Q: How does the starting design sit on its target? These are the two sequences.

Target, a DUF5615 domain-containing protein: MKFKLDENIGQRGINQLKQAGYDVSTVLEQGLTSASDPTVIKVCQAEDRCLVTLDLDFSNPLQYVPSEYKGIAVLRLPNRATIDDLTDAIQTLIGGLQRENIIGNLWIIQRGRIRIYQQNDR

Starting minibinder, 83 residues: SKKMSEKSYRFLKNIAQKLKEMAEDLEAGLEVDFSSYGISEEDVERLKELVKEAAEYADDDEVFDMLIQAGIYLQRILSRLAQ

The two are predicted to dock like this:
Amino acid sequence: MKFKLDENIGQRGINQLKQAGYDVSTVLEQGLTSASDPTVIKVCQAEDRCLVTLDLDFSNPLQYVPSEYKGIAVLRLPNRATIDDLTDAIQTLIGGLQRENIIGNLWIIQRGRIRIYQQNDR
Amino acid sequence: SKKMSEKSYRFLKNIAQKLKEMAEDLEAGLEVDFSSYGISEEDVERLKELVKEAAEYADDDEVFDMLIQAGIYLQRILSRLAQ
Repeated sequence: MKFKLDENIGQRGINQLKQAGYDVSTVLEQGLTSASDPTVIKVCQAEDRCLVTLDLDFSNPLQYVPSEYKGIAVLRLPNRATIDDLTDAIQTLIGGLQRENIIGNLWIIQRGRIRIYQQNDR
Repeated sequence: SKKMSEKSYRFLKNIAQKLKEMAEDLEAGLEVDFSSYGISEEDVERLKELVKEAAEYADDDEVFDMLIQAGIYLQRILSRLAQ
């Protein structure tokens, strides 16, 4: 499974996903930190990568239709988030990836839980 | 985060249920249109604006979930009707 991580996810989150065996690319490594949200997600689609982001704007299904992408994972951290909050959110994501397919879906990860949207109502 | 007004909450709850029924009927192969479910063009535009604001309700799990789910039902319906 291949991911692209938003620039707001630090090295600990990157390493955590890599250590779980995933192929990780970052917005920062590709020089996309000034790119618009639509540009970032187009790159994710072209590279067959799931987007991992802290930006709730990617959760708008009228703008980013989940079935058109290779997965959208939005990590919702609390206000004044700690490093533990980030690593817990990433671990929740990893746990979910072992049980469910994120491709074509929107996942909202918060407080140790995953809310999944779009699953063609199967 | 902010709290949704009672008027907007009642609107959201009502339209979300209607859109769910409409989407289910579409999947069952029925022909649908918004007016048959009591949904006006103004209602659709109002919902689009609320969905755009969903991040502002991120700490209200019920409201946030209804906004995202209603947005998904609306997107499916609009996509199907455009075909």

A: All structures and outcomes here are computed predictions, untested by experiment. The binder's second helix rests Lys48 and Val51 on target Leu62, and Ala55 on target Leu56. Binder Asp59 and Asp61 form salt bridges to target arginines. Along the third helix, Phe64 meets target Leu56 and Ile108, while binder Asp65, Ile68 and Ile72 gather around target Tyr117.

Q: What happens with arginine in place of the binder's Ile68 and phenylalanine in place of Leu74?

A: Predicted affinity falls sharply. Phe74 keeps the contact with target Leu62. Arg68 hydrogen-bonds to target Ser59 but lies against Pro61 and Ile108, a nonpolar surface that may suit its charge poorly.

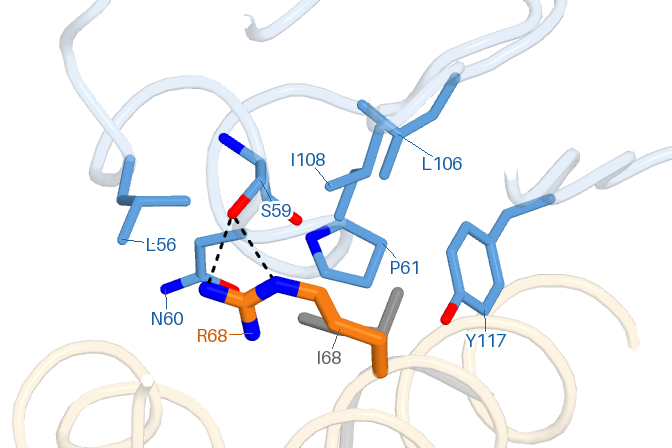
Arginine (orange) in place of Ile68 (gray), with target residues including Ser59, Ile108 and Tyr117 in blue. Dashes in these pictures mark polar contacts in a single prediction; the discussion ignores those that don't recur across predictions.

Q: And glutamate in place of Ala58, with glycine in place of Asp65?

A: That candidate ranks worse. Glu58, in the loop, pairs with target Arg76, but binder Asp59 loses its own bridge there. Glycine gives up the hydrogen bond to target Tyr117 and may weaken the helix.

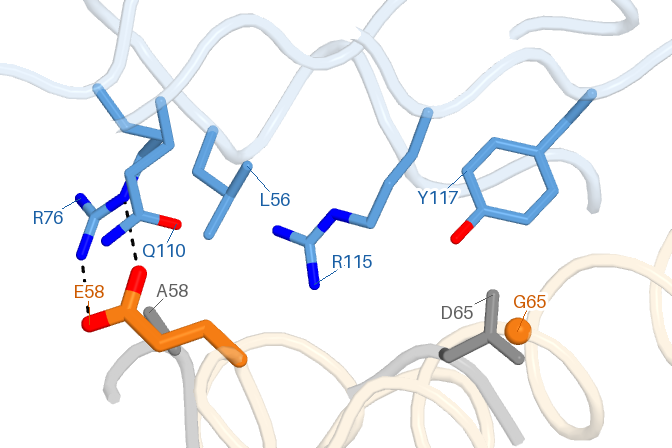
Glutamate in place of Ala58 and glycine in place of Asp65, with target Arg76 and Tyr117.

Q: Asparagine in place of Asp61, and tyrosine in place of Ile72?

A: The predicted effect is negative. Tyr72 adds hydrogen bonds to the target backbone, but uncharged Asn61 trades salt bridges with target Arg111 and Arg115 for hydrogen bonds to Arg76 and Gln110, possibly a poor exchange.

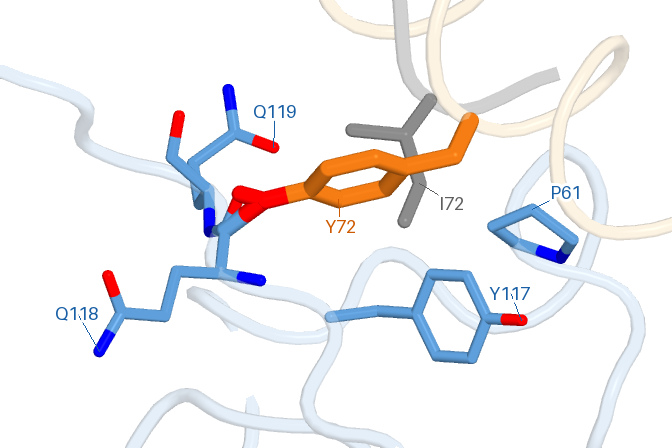
Tyrosine in place of Ile72, with target Pro61, Tyr117 and Gln118.

Q: What about valine in place of Phe64 and asparagine in place of Gly71?

A: They are predicted to destabilize the complex greatly. The binder cannot be placed reliably, so new contacts are unknown. Valine may be too small to cover target Leu56 and Ile108.

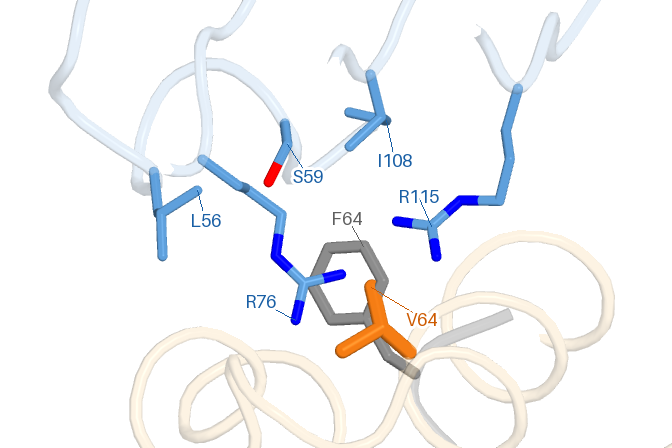
Valine in place of Phe64, with target Leu56 and Ile108.

Q: Phenylalanine in place of Lys48, with tyrosine in place of Gly71?

A: This ranks far worse, again without a trustworthy binding arrangement. Gly71 only grazes target Pro61 and Leu62, and perhaps there is no room for a side chain, though neither candidate isolates it.

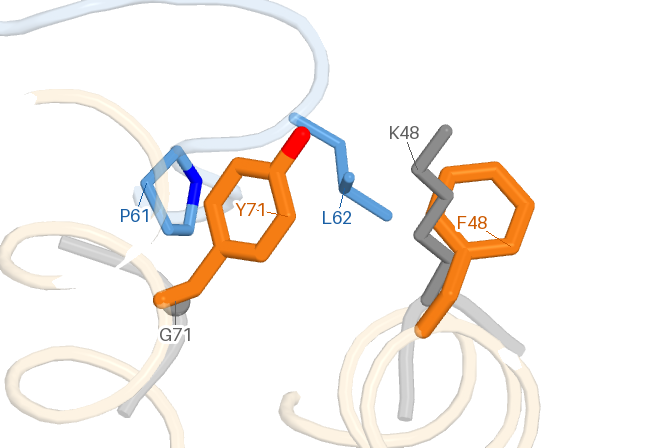
Tyrosine in place of Gly71 and phenylalanine in place of Lys48, with target Pro61 and Leu62.

Q: Asparagine in place of Arg10, and glutamate in place of Gln69?

A: The pair is predicted to be neutral. Position 10, in the first helix, has no lasting target contact either way. Glu69 leans more on target Tyr117 without evident benefit, and neither substitution is kept.

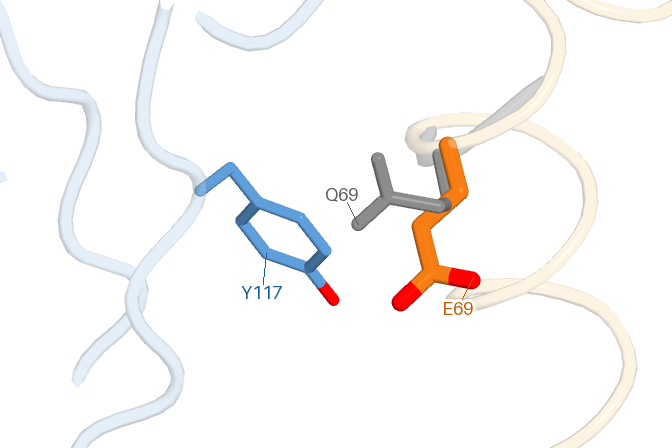
Glutamate in place of Gln69, with target Tyr117.

Q: How about threonine in place of Asp59 and valine in place of Ile72?

A: Predicted affinity falls. Threonine cannot keep the loop's salt bridge to target Arg76, although binder Asp61 takes it up. Val72 still touches target Pro61 and Tyr117, with less surface to offer.

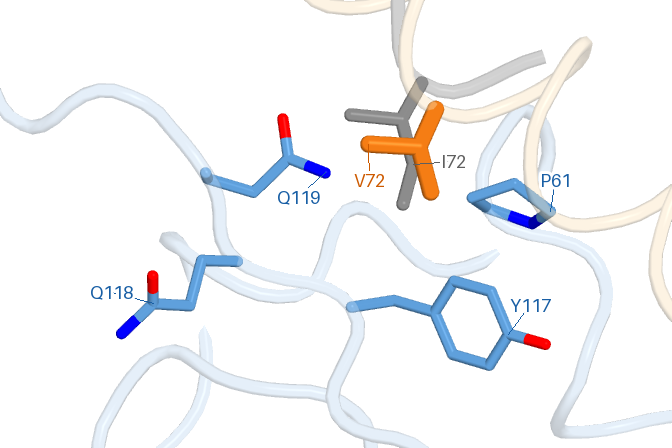
Valine in place of Ile72, with target Pro61 and Tyr117.

Q: Serine in place of Gly38, and lysine in place of the binder's own Arg76?

A: The ranking is essentially unchanged, so the starting design stays. Loop position 38 stays largely clear of the target. Lys76 still touches target Asn120, and losing arginine's hydrogen bond to the target's Gln118 backbone seems to cost little.

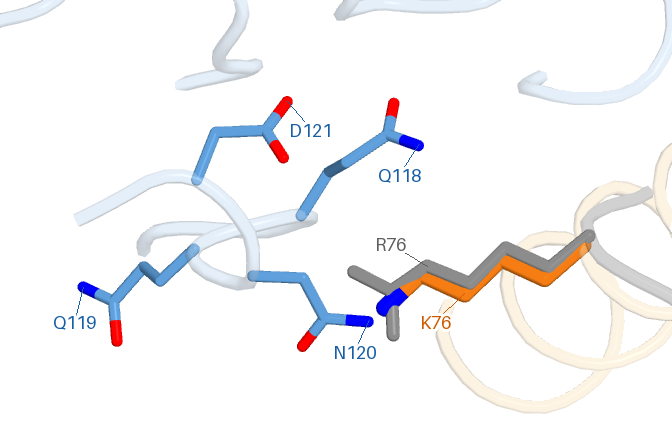
Lysine in place of Arg76, with target Gln118 and Asn120.

Q: And that lysine together with proline in place of Leu74?

A: This is predicted to be strongly deleterious. Position 74 loses target Leu62, and Lys76 only brushes target Gln119. Since lysine is tolerated in the previous candidate, the likely cause is proline disrupting the third helix.

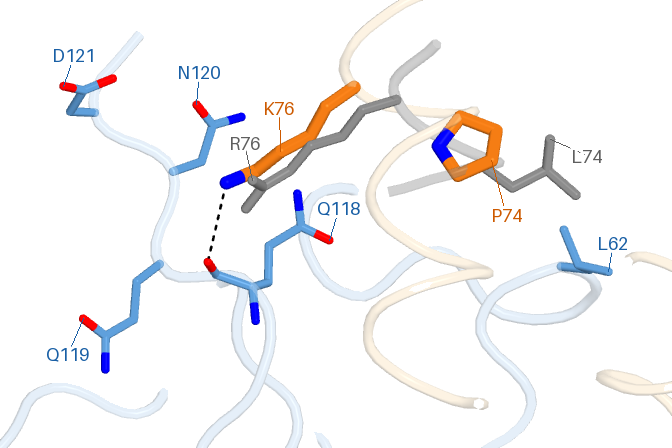
Lysine in place of Arg76 and proline in place of Leu74, with target Leu62 and Gln119.

Q: What about the same lysine with glutamate in place of Asp65?

A: Predicted affinity rises, and this becomes the working design, carrying both substitutions. Position 65 exchanges a hydrogen bond to target Tyr117 for a salt bridge to Arg115, plausibly thanks to glutamate's longer reach. Lys76 hydrogen-bonds to the target's Gln118 backbone, and binder Asp61 shifts from target Arg115 to Arg76.

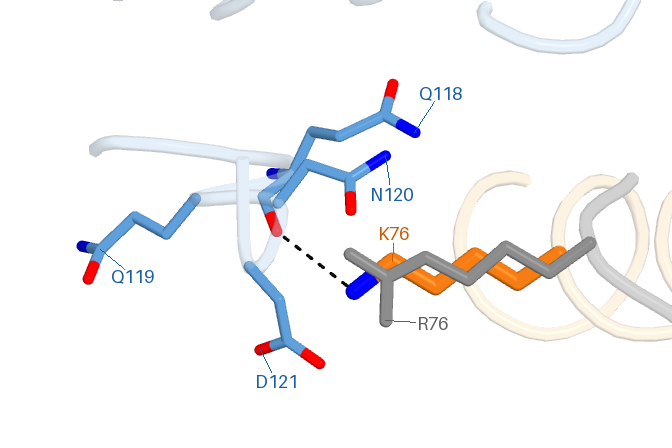
Lysine in place of Arg76, with target Gln118 and Gln119.

Q: From there, tyrosine in place of Val51 and glutamate in place of Asp61?

A: That ranks far worse than the working design. Glu61 keeps the bridge to target Arg111 but loses Arg76. Tyr51 stays on target Leu62, yet binder Lys48 and Ala55 lose contacts, as though its bulk lifts the second helix.

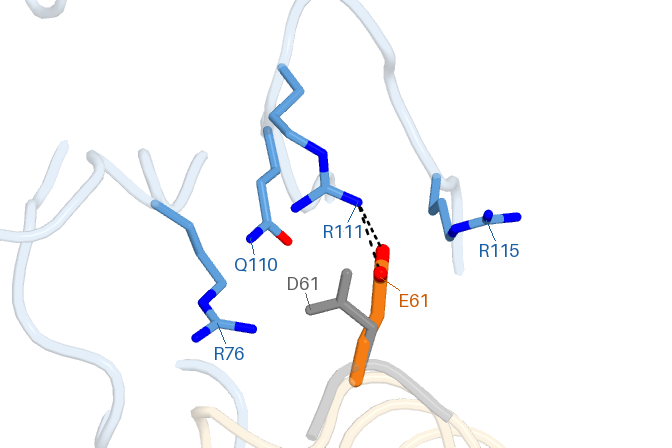
Glutamate in place of Asp61, with target Arg76 and Arg111.

Q: Proline in place of Ala55, and arginine in place of Gln75?

A: They are predicted to destabilize the complex. Pro55 still meets target Leu56 but may strain the second helix. Arg75 lies against target Val65 and Gln119, giving up glutamine's hydrogen bond to Gln118.

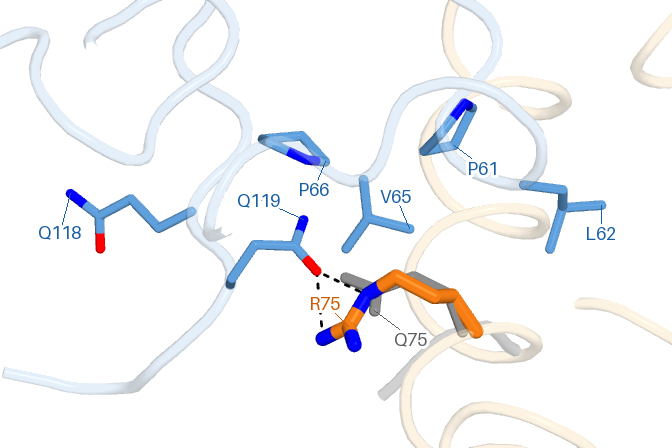
Arginine in place of Gln75, with target Val65, Gln118 and Gln119.

Q: Lysine in place of Gln69, with phenylalanine in place of Ile72?

A: The predicted effect is negative. Lys69 largely leaves target Tyr117. Phe72 loses target Pro66 and extends toward Gln118, perhaps explaining why binder Gln75 and Lys76 lose their hydrogen bonds there.

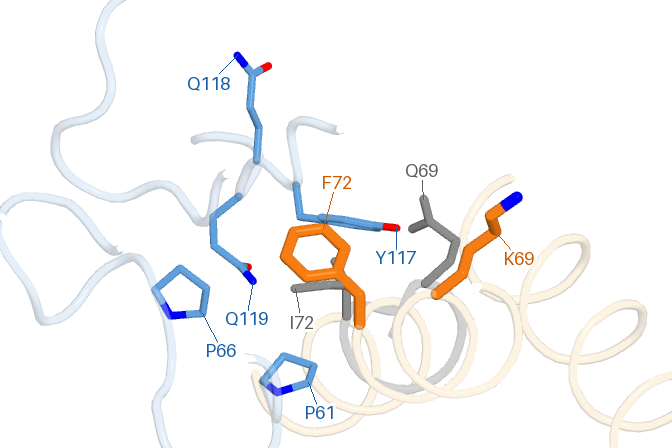
Phenylalanine in place of Ile72 and lysine in place of Gln69, with target Pro66 and Tyr117.

Q: What about arginine in place of Lys52 and phenylalanine in place of Ile68?

A: This candidate ranks far worse. Position 52 only skims target Asn60 either way. Phe68 keeps target Tyr117 but leaves Ser59 and Ile108 for Pro61, Pro66 and Leu106, and binder Asp61 trades its bridges to target Arg76 and Arg111 for one to Arg115. The ring may be too large here, shifting the third helix.

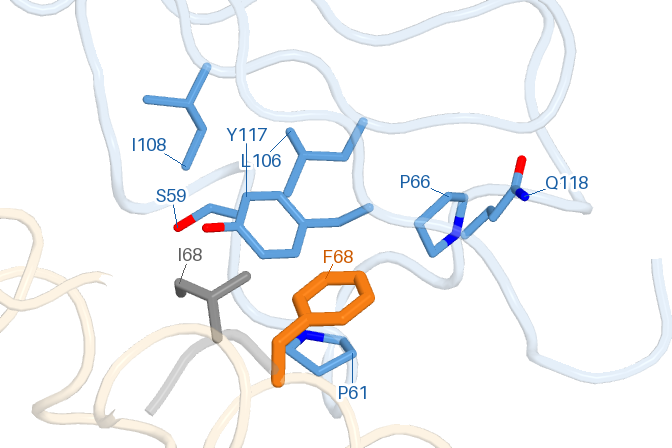
Phenylalanine in place of Ile68, with target Pro61, Leu106, Ile108 and Tyr117.

Q: And lysine in place of Gln69 again, now with methionine in place of Ile72?

A: Predicted affinity falls steeply. Met72 retains isoleucine's partners and adds target Gln119, but Lys69 loses target Tyr117 and binder Glu65 loses its salt bridge. Alongside Lys69, methionine appears less suitable than phenylalanine, which its own contacts do not explain.

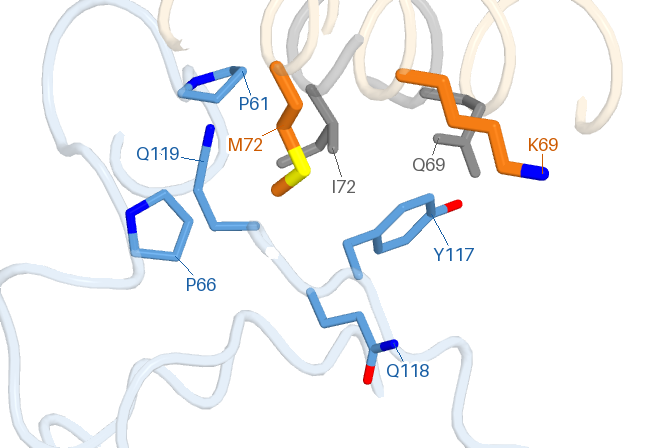
Methionine in place of Ile72 and lysine in place of Gln69, with target Pro61, Tyr117 and Gln119.

Q: How about aspartate in place of both Glu27 and Glu65?

A: The pair is predicted to be deleterious. Shortening position 27, in the first helix, withdraws a negative charge from near target Asp121, which would be expected to help. But Asp65 returns to hydrogen-bonding with target Tyr117 and gives up the bridge to Arg115, probably the larger effect.

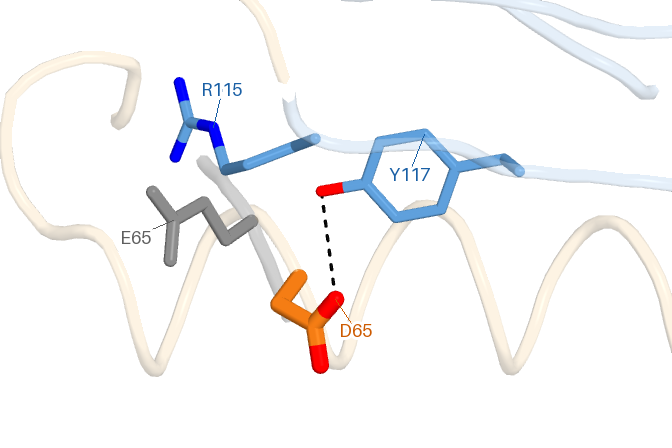
Aspartate in place of Glu65, with target Arg115 and Tyr117.

Q: Isoleucine in place of both Gln69 and Lys76?

A: That ranks worse. Ile69 still rests on target Tyr117. Ile76 touches target Gln119, but its side chain cannot make lysine's hydrogen bond to the Gln118 backbone, and binder Gln75 loses its bond to that residue too. This edge seems to prefer polar partners.

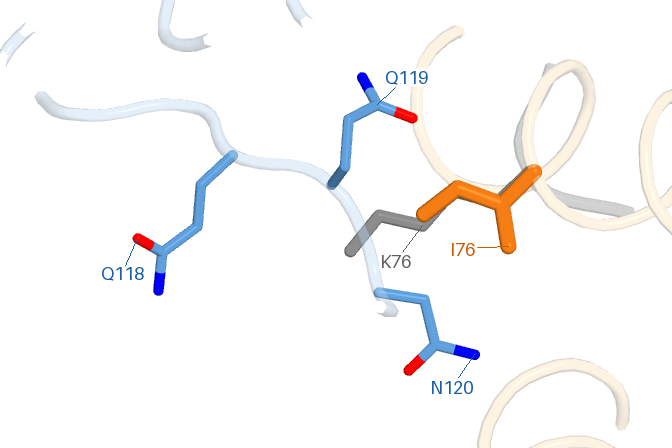
Isoleucine in place of Lys76, with target Gln118 and Gln119.

Q: Aspartate in place of Glu65, with leucine in place of Ile72?

A: The predicted effect is negative. Leu72 keeps target Pro61, Pro66 and Tyr117 and adds Gln119, while Asp65 again swaps target Arg115 for Tyr117. The repeated loss suggests that glutamate matters, though no candidate changes it alone.

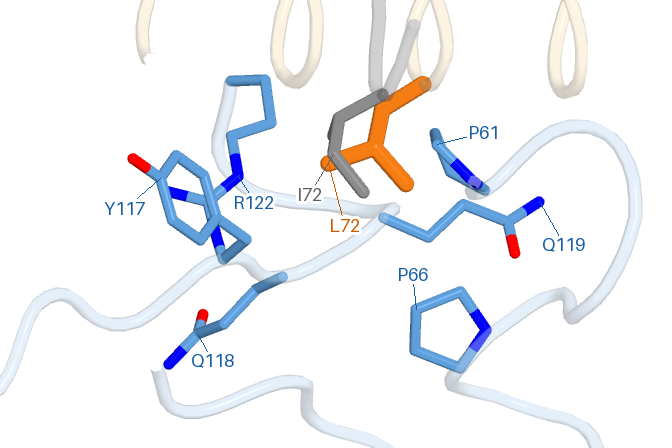
Leucine in place of Ile72, with target Pro61, Pro66 and Tyr117.

Q: What about leucine in place of Ala54 and valine in place of Ile68?

A: They are predicted to stabilize the complex, and both join the working design. Ala54 has no consistent partner, whereas Leu54 reaches from the second helix to target Ser59 and Asn60. The smaller Val68 releases target Ser59 but keeps Ile108 and Tyr117. Valine may be making room for leucine, so neither can be credited alone.

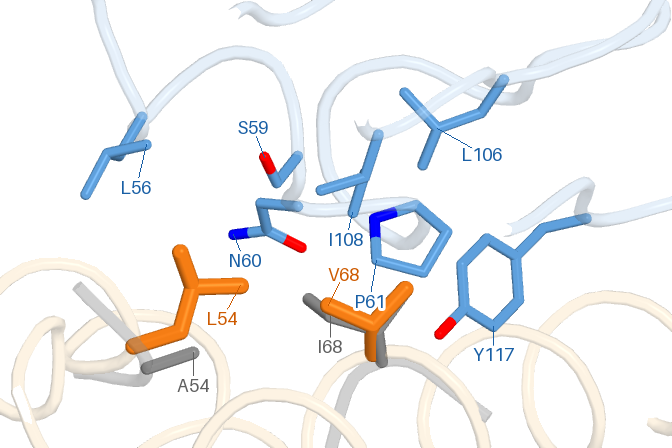
Valine in place of Ile68 and leucine in place of Ala54, with target Ser59, Asn60, Ile108 and Tyr117.

Q: Which design comes out best overall?

A: The one carrying Leu54, Glu65, Val68 and Lys76, which ranks far better than the start and has a confidently predicted interface.

Its sequence: SKKMSEKSYRFLKNIAQKLKEMAEDLEAGLEVDFSSYGISEEDVERLKELVKELAEYADDDEVFEMLVQAGIYLQKILSRLAQ

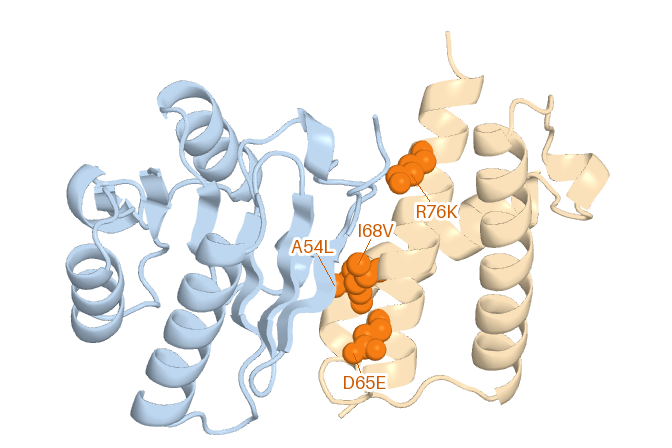
The final complex, with the target pale blue, the binder pale orange and the substituted side chains as orange spheres.

Q: So what does this target want from a binder?

A: The predictions favor a closely fitted nonpolar center: Phe64 on target Leu56 and Ile108, a compact branched residue at 68 on target Ile108 and Tyr117, and Ile72 on target Pro61, Pro66 and Tyr117. Binder Lys48, Val51 and Leu74 surround target Leu62, and Leu54, paired with Val68, covers target Ser59 and Asn60.

Around that center, they favor acids of the appropriate length, with Asp61 facing target Arg76 and Arg111 and Glu65 reaching target Arg115, plus polar Gln75 and Lys76 beside target Gln118. Because the substitutions come in pairs, the warnings are inferences: the predictions disfavor bulk at binder positions 51, 68 and 71, positive charge at 68 and 69, replacing Ile72, and proline within the contacting helices.